The chemical problem at this site is how to cover a largely nonpolar patch on a set of helices while accommodating the polar and charged side chains in and around it. The target is an oxo-4-hydroxy-4-carboxy-5-ureidoimidazoline decarboxylase domain-containing protein from leotiomyceta, and its partner is an 80-residue minibinder. However plausible they look, all structures and binding outcomes here are computed, not measured.

Target sequence: MAPTLPDVTRLSTLPDAELIAILDLLFEPSDDLHTLALPTLRAITFASYPELVDTIRDQLLVIAQSVHADPNARKPLHSILGSHPRLGEKKVHSTQSAAEQAQLQAGAEGEAEKLAALNREYEAKFPGLRYVVFVNGRGRDVIMEDMRKRMDRANLEEEEKEAITAMADIAKDRASKLNKESDVSTVGRSALPAES

Starting binder: NNDKGKTPEEKAEDRTRRNVLLLFLVVLLKVLLKRLEKRTDKKSKDLAAKMRVFLKNFPGADTDDSIVEVLELFEAYKSV

Folding the sequences together gives this model.
């Protein structure tokens, strides 16, 4: 059976291991995210997964602002943001990341090398960050143009905000898809097949 | 407690992680405060007042004490 998300209103009663698994489904494995967000999942009852994701997004944005006053806060922030695989990476650990990138993988080999080169350039320009974007079905050329524009903007703080926003958008999309699969009792599972 | 044997840099990192945790919890506290402000019963108003006092004072307070206090406010929220 495909993984499903539990009732969001009952998260505060679940064992830590199950809360960690939920975080990994929505955001990717990150020890720093587990430590920081577990109290959030435990402390109150959320009305929806989008509300939970928005709360974590806002928490991360506050941390990104605090780097101005405490540069050491950049380390746990970048650890969390770097948990997502690079775009175009051939080996992707999560099924969800693989599905999200599937159309980027289908391109010609020369285009894959261009994307890898852009990843290297981005990471050289913003040490400690990876390029993070909610692909949302967009093609390789659109994404590569976005990478170039963000590198040309050359603003580390804006890149941190972009990455945080993208993580939240990805997490909301994942939550919607995981719930939709559990609710598809009148439509066959094959109606929404993953391409990758 | 695993502070024994840590370098000064590791201790500074631990302090930063606790400060970051407090900021995480404060964001959540502000969400709960907005929910309480939509209520009119006495318990909700009294708790909202306590949350506002915490938010005013925590920037100058000890981080660990503040974490304990905000978690206590979360427990109180569950009761209203």
């Amino acid at each position: 059976m495909a993984p499903t998300l539990p009732d969001v209103t009952r998260l505060s009663t679940l064992p830590d291991a199950e809360l960690i698994a939920i975080l990994d489904l929505l955001f990717e494995p990150s020890d720093d995210l587990h430590t920081l967000a577990l109290p959030t999942l435990r402390a109150i009852t959320f009305a929806s997964y989008p509300e939970l994701v928005d709360t974590i997004r806002d928490q991360l944005l506050v941390i990104a602002q605090s780097v101005h006053a405490d540069p050491n806060a950049r380390k746990p922030l970048h650890s969390i943001l770097g948990s997502h695989p690079r775009l175009g990476e051939k080996k992707v650990h999560s099924t969800q990341s693989a599905a999200e990138q599937a159309q980027l993988q289908a391109g010609a080999e020369g285009e894959a090398e261009k994307l890898a080169a852009l990843n290297r350039e981005y990471e050289a320009k913003f040490p400690g960050l990876r390029y993070v974007v909610f692909v949302n079905g967009r093609g390789r050329d659109v994404i590569m143009e976005d990478m170039r524009k963000r590198m040309d903007r050359a603003n580390l703080e804006e890149e941190e905000k972009e990455a945080i926003t993208a993580m939240a958008d990805i997490a909301k999309d994942r939550a919607s898809k995981l719930n939709k699969e559990s609710d598809v009792s009148t439509v066959g599972r094959s109606a929404l097949p993953a391409e990758s | 407690n695993n502070d024994k044997g840590k370098t000064p840099e590791e201790k500074a990192e631990d302090r930063t992680r606790r400060n970051v945790l407090l900021l995480f919890l404060v964001v959540l506290l502000k969400v709960l405060l907005k929910r309480l402000e939509k209520r009119t019963d006495k318990k909700s108003k009294d708790l909202a007042a306590k949350m506002r006092v915490f938010l005013k004072n925590f920037p100058g307070a000890d981080t660990d004490d503040s974490i304990v206090e905000v978690l206590e406010l979360f427990e109180a929220y569950k009761s209203v």

The binder lays its first helix across the site, with a little support from its third. Each candidate makes one mutation in the parent sequence, meaning the best design so far.

We begin with L28R, on the first helix, where the binder's Leu28 rests against Thr40, Ile44 and Phe46 of the target. As a result of this mutation, a great deal of predicted affinity is lost. Arginine keeps only Ile44, and the binder shifts, giving up contacts at its Thr16, Leu32 and Lys78. A charge is probably costly to bury on this mostly nonpolar surface.

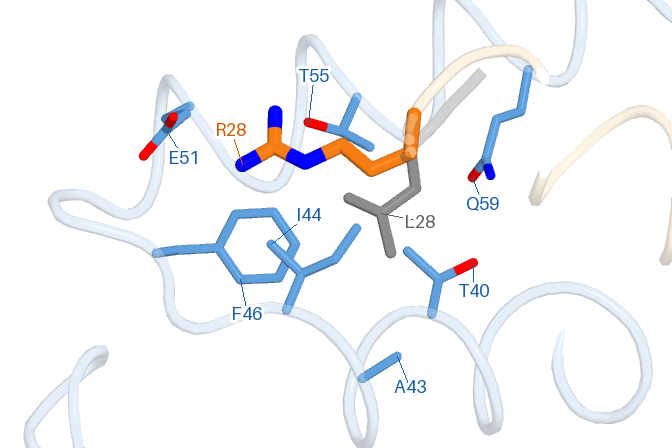
L28R, with the old side chain gray, the new one orange and target residues, including Thr40, Ile44 and Phe46, blue. In every panel, a dashed line is a polar contact in that particular model; only those that persist from model to model count as bonds in the text.

V20I adds a carbon to the binder's Val20, which touches target Leu36 and Ile63. Should it be made, recognition is expected to continue essentially unaltered. Isoleucine also reaches target Ala73 and Pro76, while binder Lys78 leaves target Ala43. The extra reach apparently buys little, and valine stays.

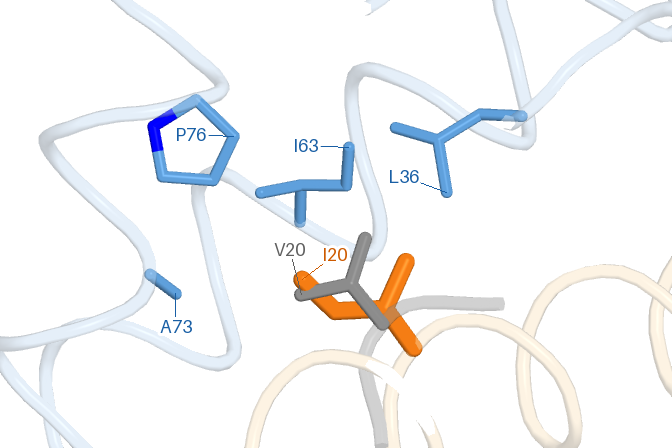
V20I among target Leu36, Ile63, Ala73 and Pro76.

L28K puts lysine in place of the leucine lying on target Thr40, Ile44 and Phe46. By the model's reckoning, this candidate is a far weaker binder than the parent sequence. Only Ile44 remains in contact. In the shifted pose, binder Lys34 pairs with target Asp58 but approaches the like charge of target Arg57, and binder Glu13 loses its salt bridge to target Lys75. As with arginine, I suspect the cost of stripping water from a charge.

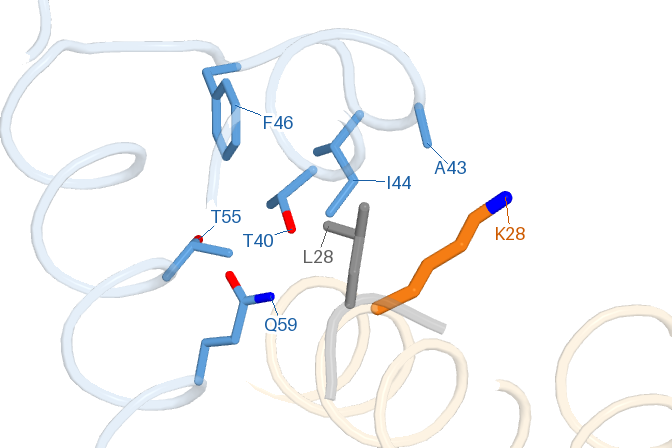
L28K beside target Thr40, Ile44 and Phe46.

L28F offers the same leucine's target neighbours an aromatic ring. The computed binding outcome, set against the parent sequence, is a wash. Phenylalanine keeps the old contacts and adds target Ala43 and Thr55. A nonpolar ring seems acceptable, but touching more surface brings no advantage, so it is not adopted.

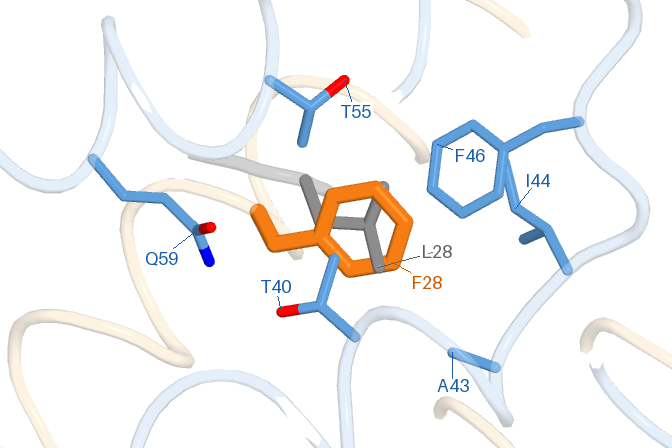
L28F with target Thr40, Ala43, Ile44, Phe46 and Thr55.

On the third helix, F74D replaces a ring that leans on target Ala43 with a carboxylate. Checked in silico, it looks like a severe downgrade. Aspartate finds no lasting partner on the target, and the binder docks differently. The ring may help hold the binder's orientation, a job poorly suited to a small charged group.

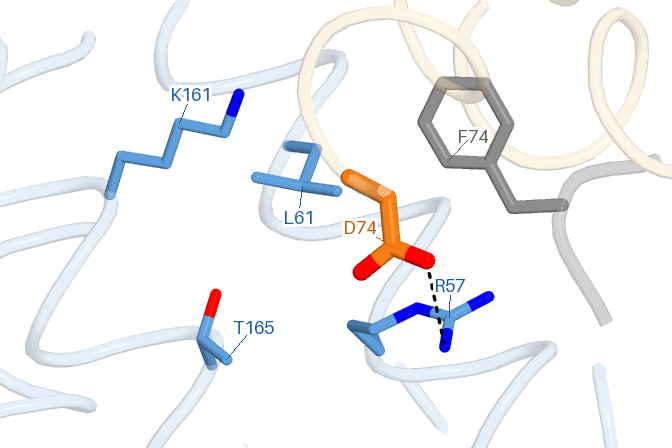
F74D, with the old binder superposed on the new pose, near target Arg57, Leu61, Lys161 and Thr165.

L28Y brings a phenol to where the binder's leucine meets target Thr40, Ile44 and Phe46. The predicted effect on affinity is detrimental. Tyrosine touches target Ile44 and Thr55 but leaves Thr40 and Phe46, and binder Leu32 comes off Ile44. Since phenylalanine is tolerated, the hydroxyl is the likely difficulty, through its polarity or its added length.

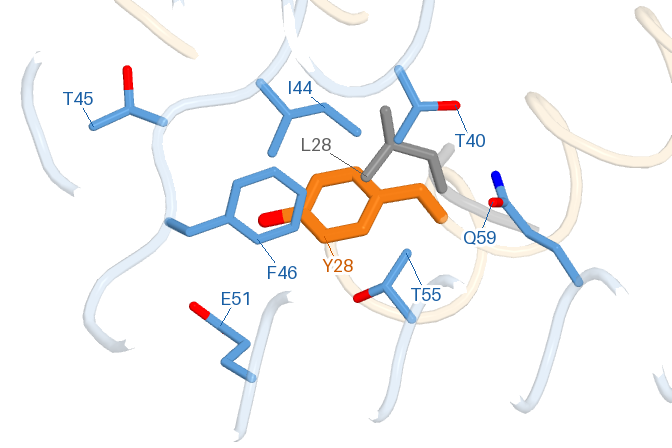
L28Y near target Thr40, Ile44, Phe46 and Thr55.

T16Y alters a residue early in the first helix, where threonine hydrogen-bonds to target Asp70 and touches Asn72 and Ala73. With this mutation, modelled affinity is neither gained nor lost. Tyrosine lies against Asn72 and hydrogen-bonds to it instead, while binder Val20 picks up Ala73. It looks like an even trade of polar partners, and threonine is retained.

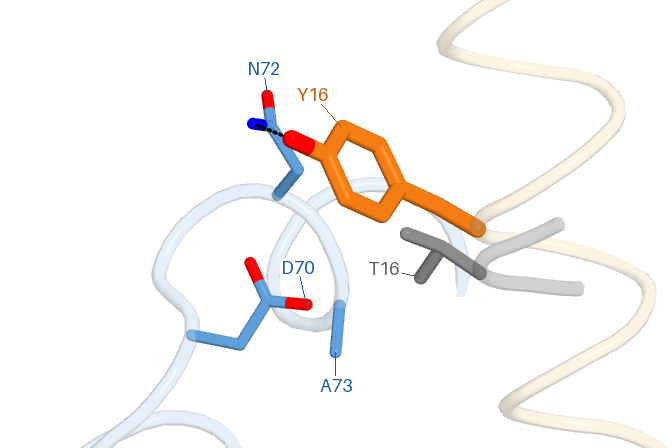
T16Y beside target Asp70, Asn72 and Ala73.

At the other end of that helix, R35N shortens an arginine that forms a salt bridge with target Glu51 and hydrogen-bonds to the backbone of target Thr45. If it is made, recognition is predicted to stay much the same. Asparagine makes no persistent target contact, so arginine's bonds may barely repay the cost of desolvating and ordering it. The parent sequence stands.

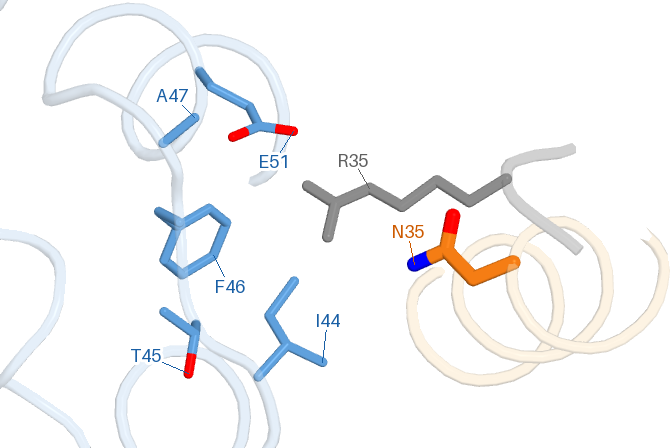
R35N near target Thr45 and Glu51.

R17F exchanges the binder's Arg17, salt-bridged to target Asp32, for an aromatic ring. The model reckons this candidate a stronger binder than the parent sequence. Phenylalanine settles against target Asp32, Thr35, Leu36 and Pro76, and burying that surface plausibly pays more than an ion pair competing with water. Phe17 is carried forward.

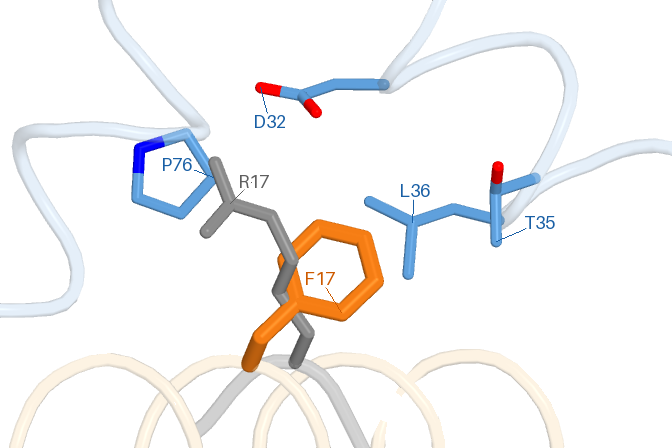
R17F among target Asp32, Thr35, Leu36 and Pro76.

A61G removes a methyl group from a binder loop residue with no regular target contact. Against the new parent sequence, the predicted binding outcome is a draw. Glycine does not engage the target either, and any added flexibility seems unimportant. Alanine stays.

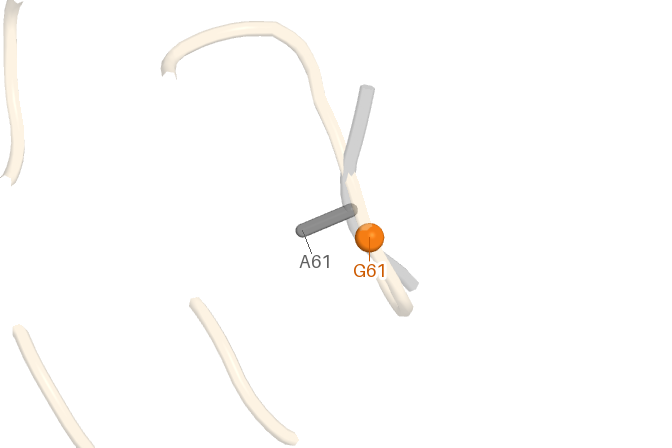
A61G in a binder loop, with no target residue near enough to draw.

F24L changes the middle of the interface, where binder Phe24 sits among target Leu36, Ala37, Gln59, Leu60 and Ile63, with a backbone hydrogen bond to Gln59. In silico, this looks like a downgrade. Leucine keeps that bond and gains target Val62, but loses Ala37 and Leu60. The binder shifts, bringing its Val31 onto target Ile44 and Glu51 while breaking the links from its Glu13 and Thr16 to target Lys75 and Asp70. That displacement may matter more than the missing ring.

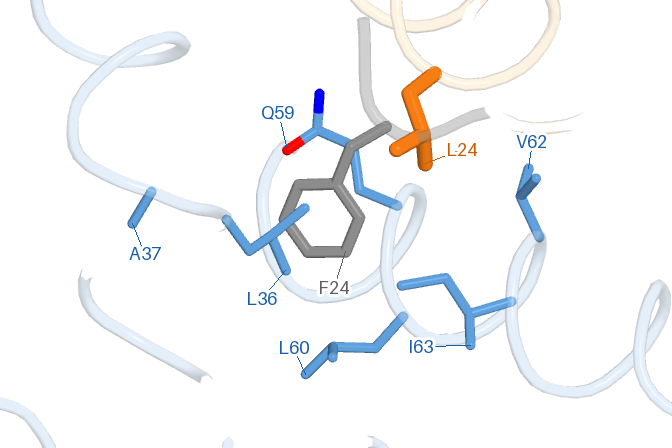
F24L among target Leu36, Ala37, Gln59, Leu60, Val62 and Ile63.

L28A trims the leucine, which in the current parent sequence touches target Thr40 and Ile44, to a methyl group. The expected effect on affinity is beneficial. Alanine touches only Thr40, and binder Val31 now meets Ile44. The smaller side chain may let the helix seat more comfortably, with its neighbour taking over some of the packing. Ala28 joins Phe17 in the parent sequence.

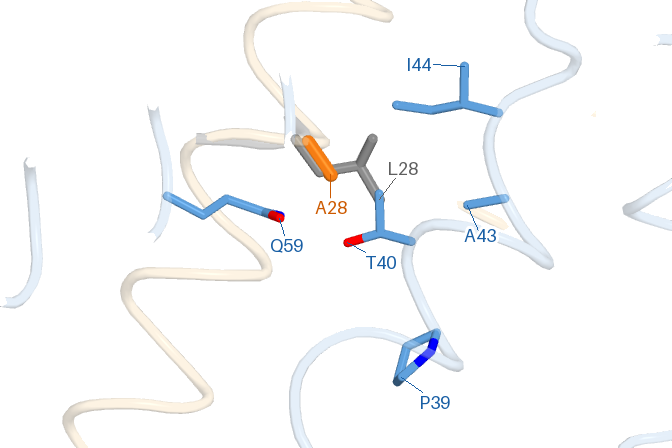
L28A beside target Pro39, Thr40, Ala43 and Ile44.

T16S takes the methyl from the threonine that hydrogen-bonds to target Asp70 and lies against Asp70, Asn72 and Ala73. Computed affinity neither rises nor falls appreciably as a result. Serine keeps the bond to Asp70 and the contact with Asn72, and adds a hydrogen bond to the Ala73 backbone. The methyl seems dispensable, but with nothing gained, threonine remains.

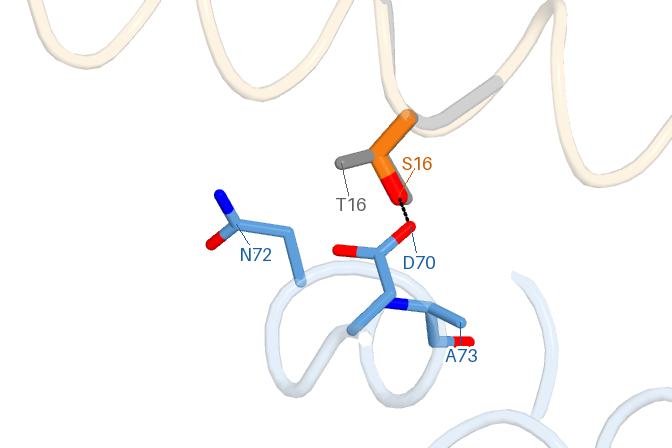
T16S with target Asp70, Asn72 and Ala73.

F74Y adds a hydroxyl to the third-helix ring resting on target Ala43. Should it be made, modelled recognition will carry on much as before. Tyrosine keeps the same contact, which suggests that either ring supplies what aspartate cannot. Phenylalanine is kept.

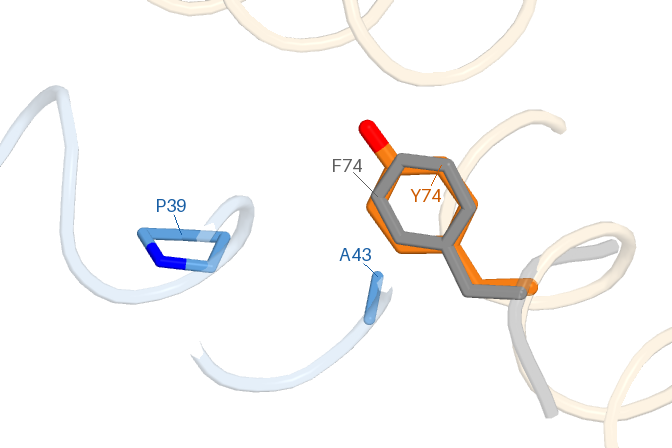
F74Y near target Pro39 and Ala43.

A28W puts an indole where the binder's alanine touches target Thr40. By the model's estimate, this candidate binds far more weakly than the parent sequence. Tryptophan reaches target Thr40, Ile44, Phe46 and Thr55, and binder Lys78 regains target Ala43, but binder Val31 and Glu13 lose their packing against target Ile44 and Lys75, respectively. So much bulk probably spoils the seating that alanine allows.

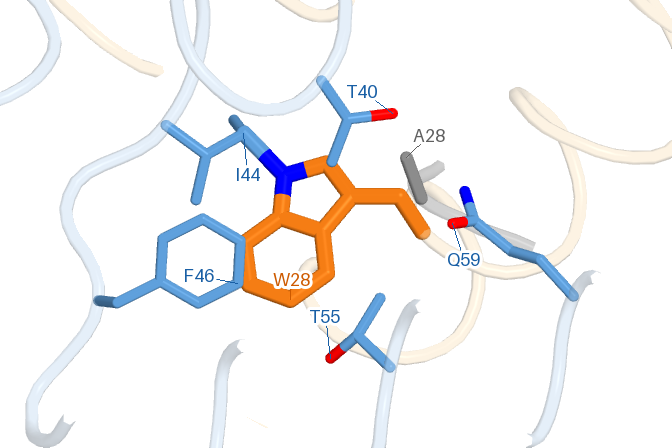
A28W among target Thr40, Ile44, Phe46, Thr55 and Gln59.

F24V substitutes a short, branched side chain for the ring lying among target Leu36, Ala37, Gln59, Leu60 and Ile63. No real effect on affinity is expected. Valine holds on to Leu36, Gln59, Ile63 and the backbone hydrogen bond, although binder Leu23 loses Ile63. The ring thus appears inessential, though it stays in the parent sequence. The contacts do not explain why leucine displaces the binder when the smaller valine does not.

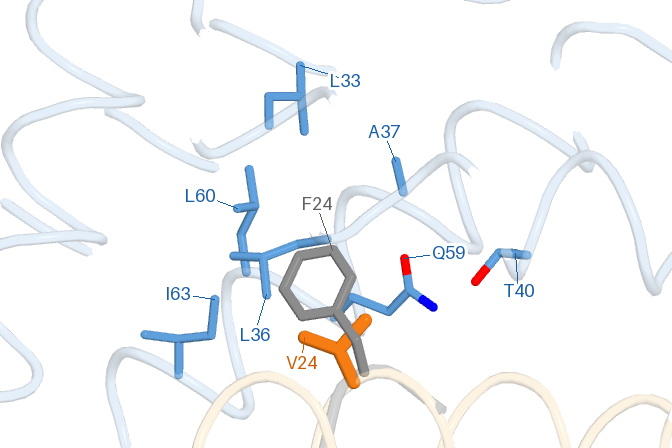
F24V among target Leu36, Ala37, Gln59, Leu60 and Ile63.

The best design of the series carries R17F and L28A. It ranks far above the start in predicted binding, and its interface is modelled with confidence.

Final binder: NNDKGKTPEEKAEDRTFRNVLLLFLVVALKVLLKRLEKRTDKKSKDLAAKMRVFLKNFPGADTDDSIVEVLELFEAYKSV

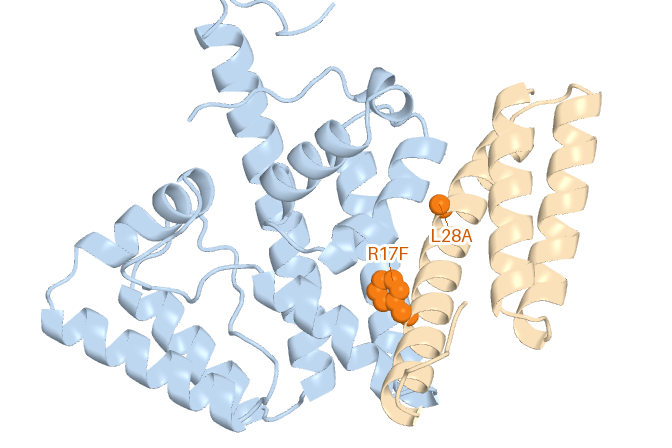
The final complex, with the target pale blue, the binder pale orange and the side chains from R17F and L28A as orange spheres.

The predictions favor a binder that presents one mostly hydrophobic helical face. Its Val20, Leu21, Leu23, Phe24 and Val27 cover target Leu36, Gln59, Val62 and Ile63, while its Leu25, Ala28, Val31 and Leu32 follow target Pro39, Thr40 and Ile44. At binder position 17, phenylalanine is preferred to a salt-bridging arginine. At 28, alanine does best, leucine and phenylalanine are workable, and arginine, lysine, tyrosine and tryptophan are best avoided. Position 24 accepts phenylalanine or valine, but fares worse with leucine.

Toward the edges, the predictions are more permissive. Binder position 16 takes threonine, serine or tyrosine, each offering a hydrogen bond, and the salt bridge at 35 is optional. Position 74 favors an aromatic ring against target Ala43, and aspartate there is to be avoided. Throughout, a side chain that lets the helix sit well appears to count for more than one that simply touches more of the target.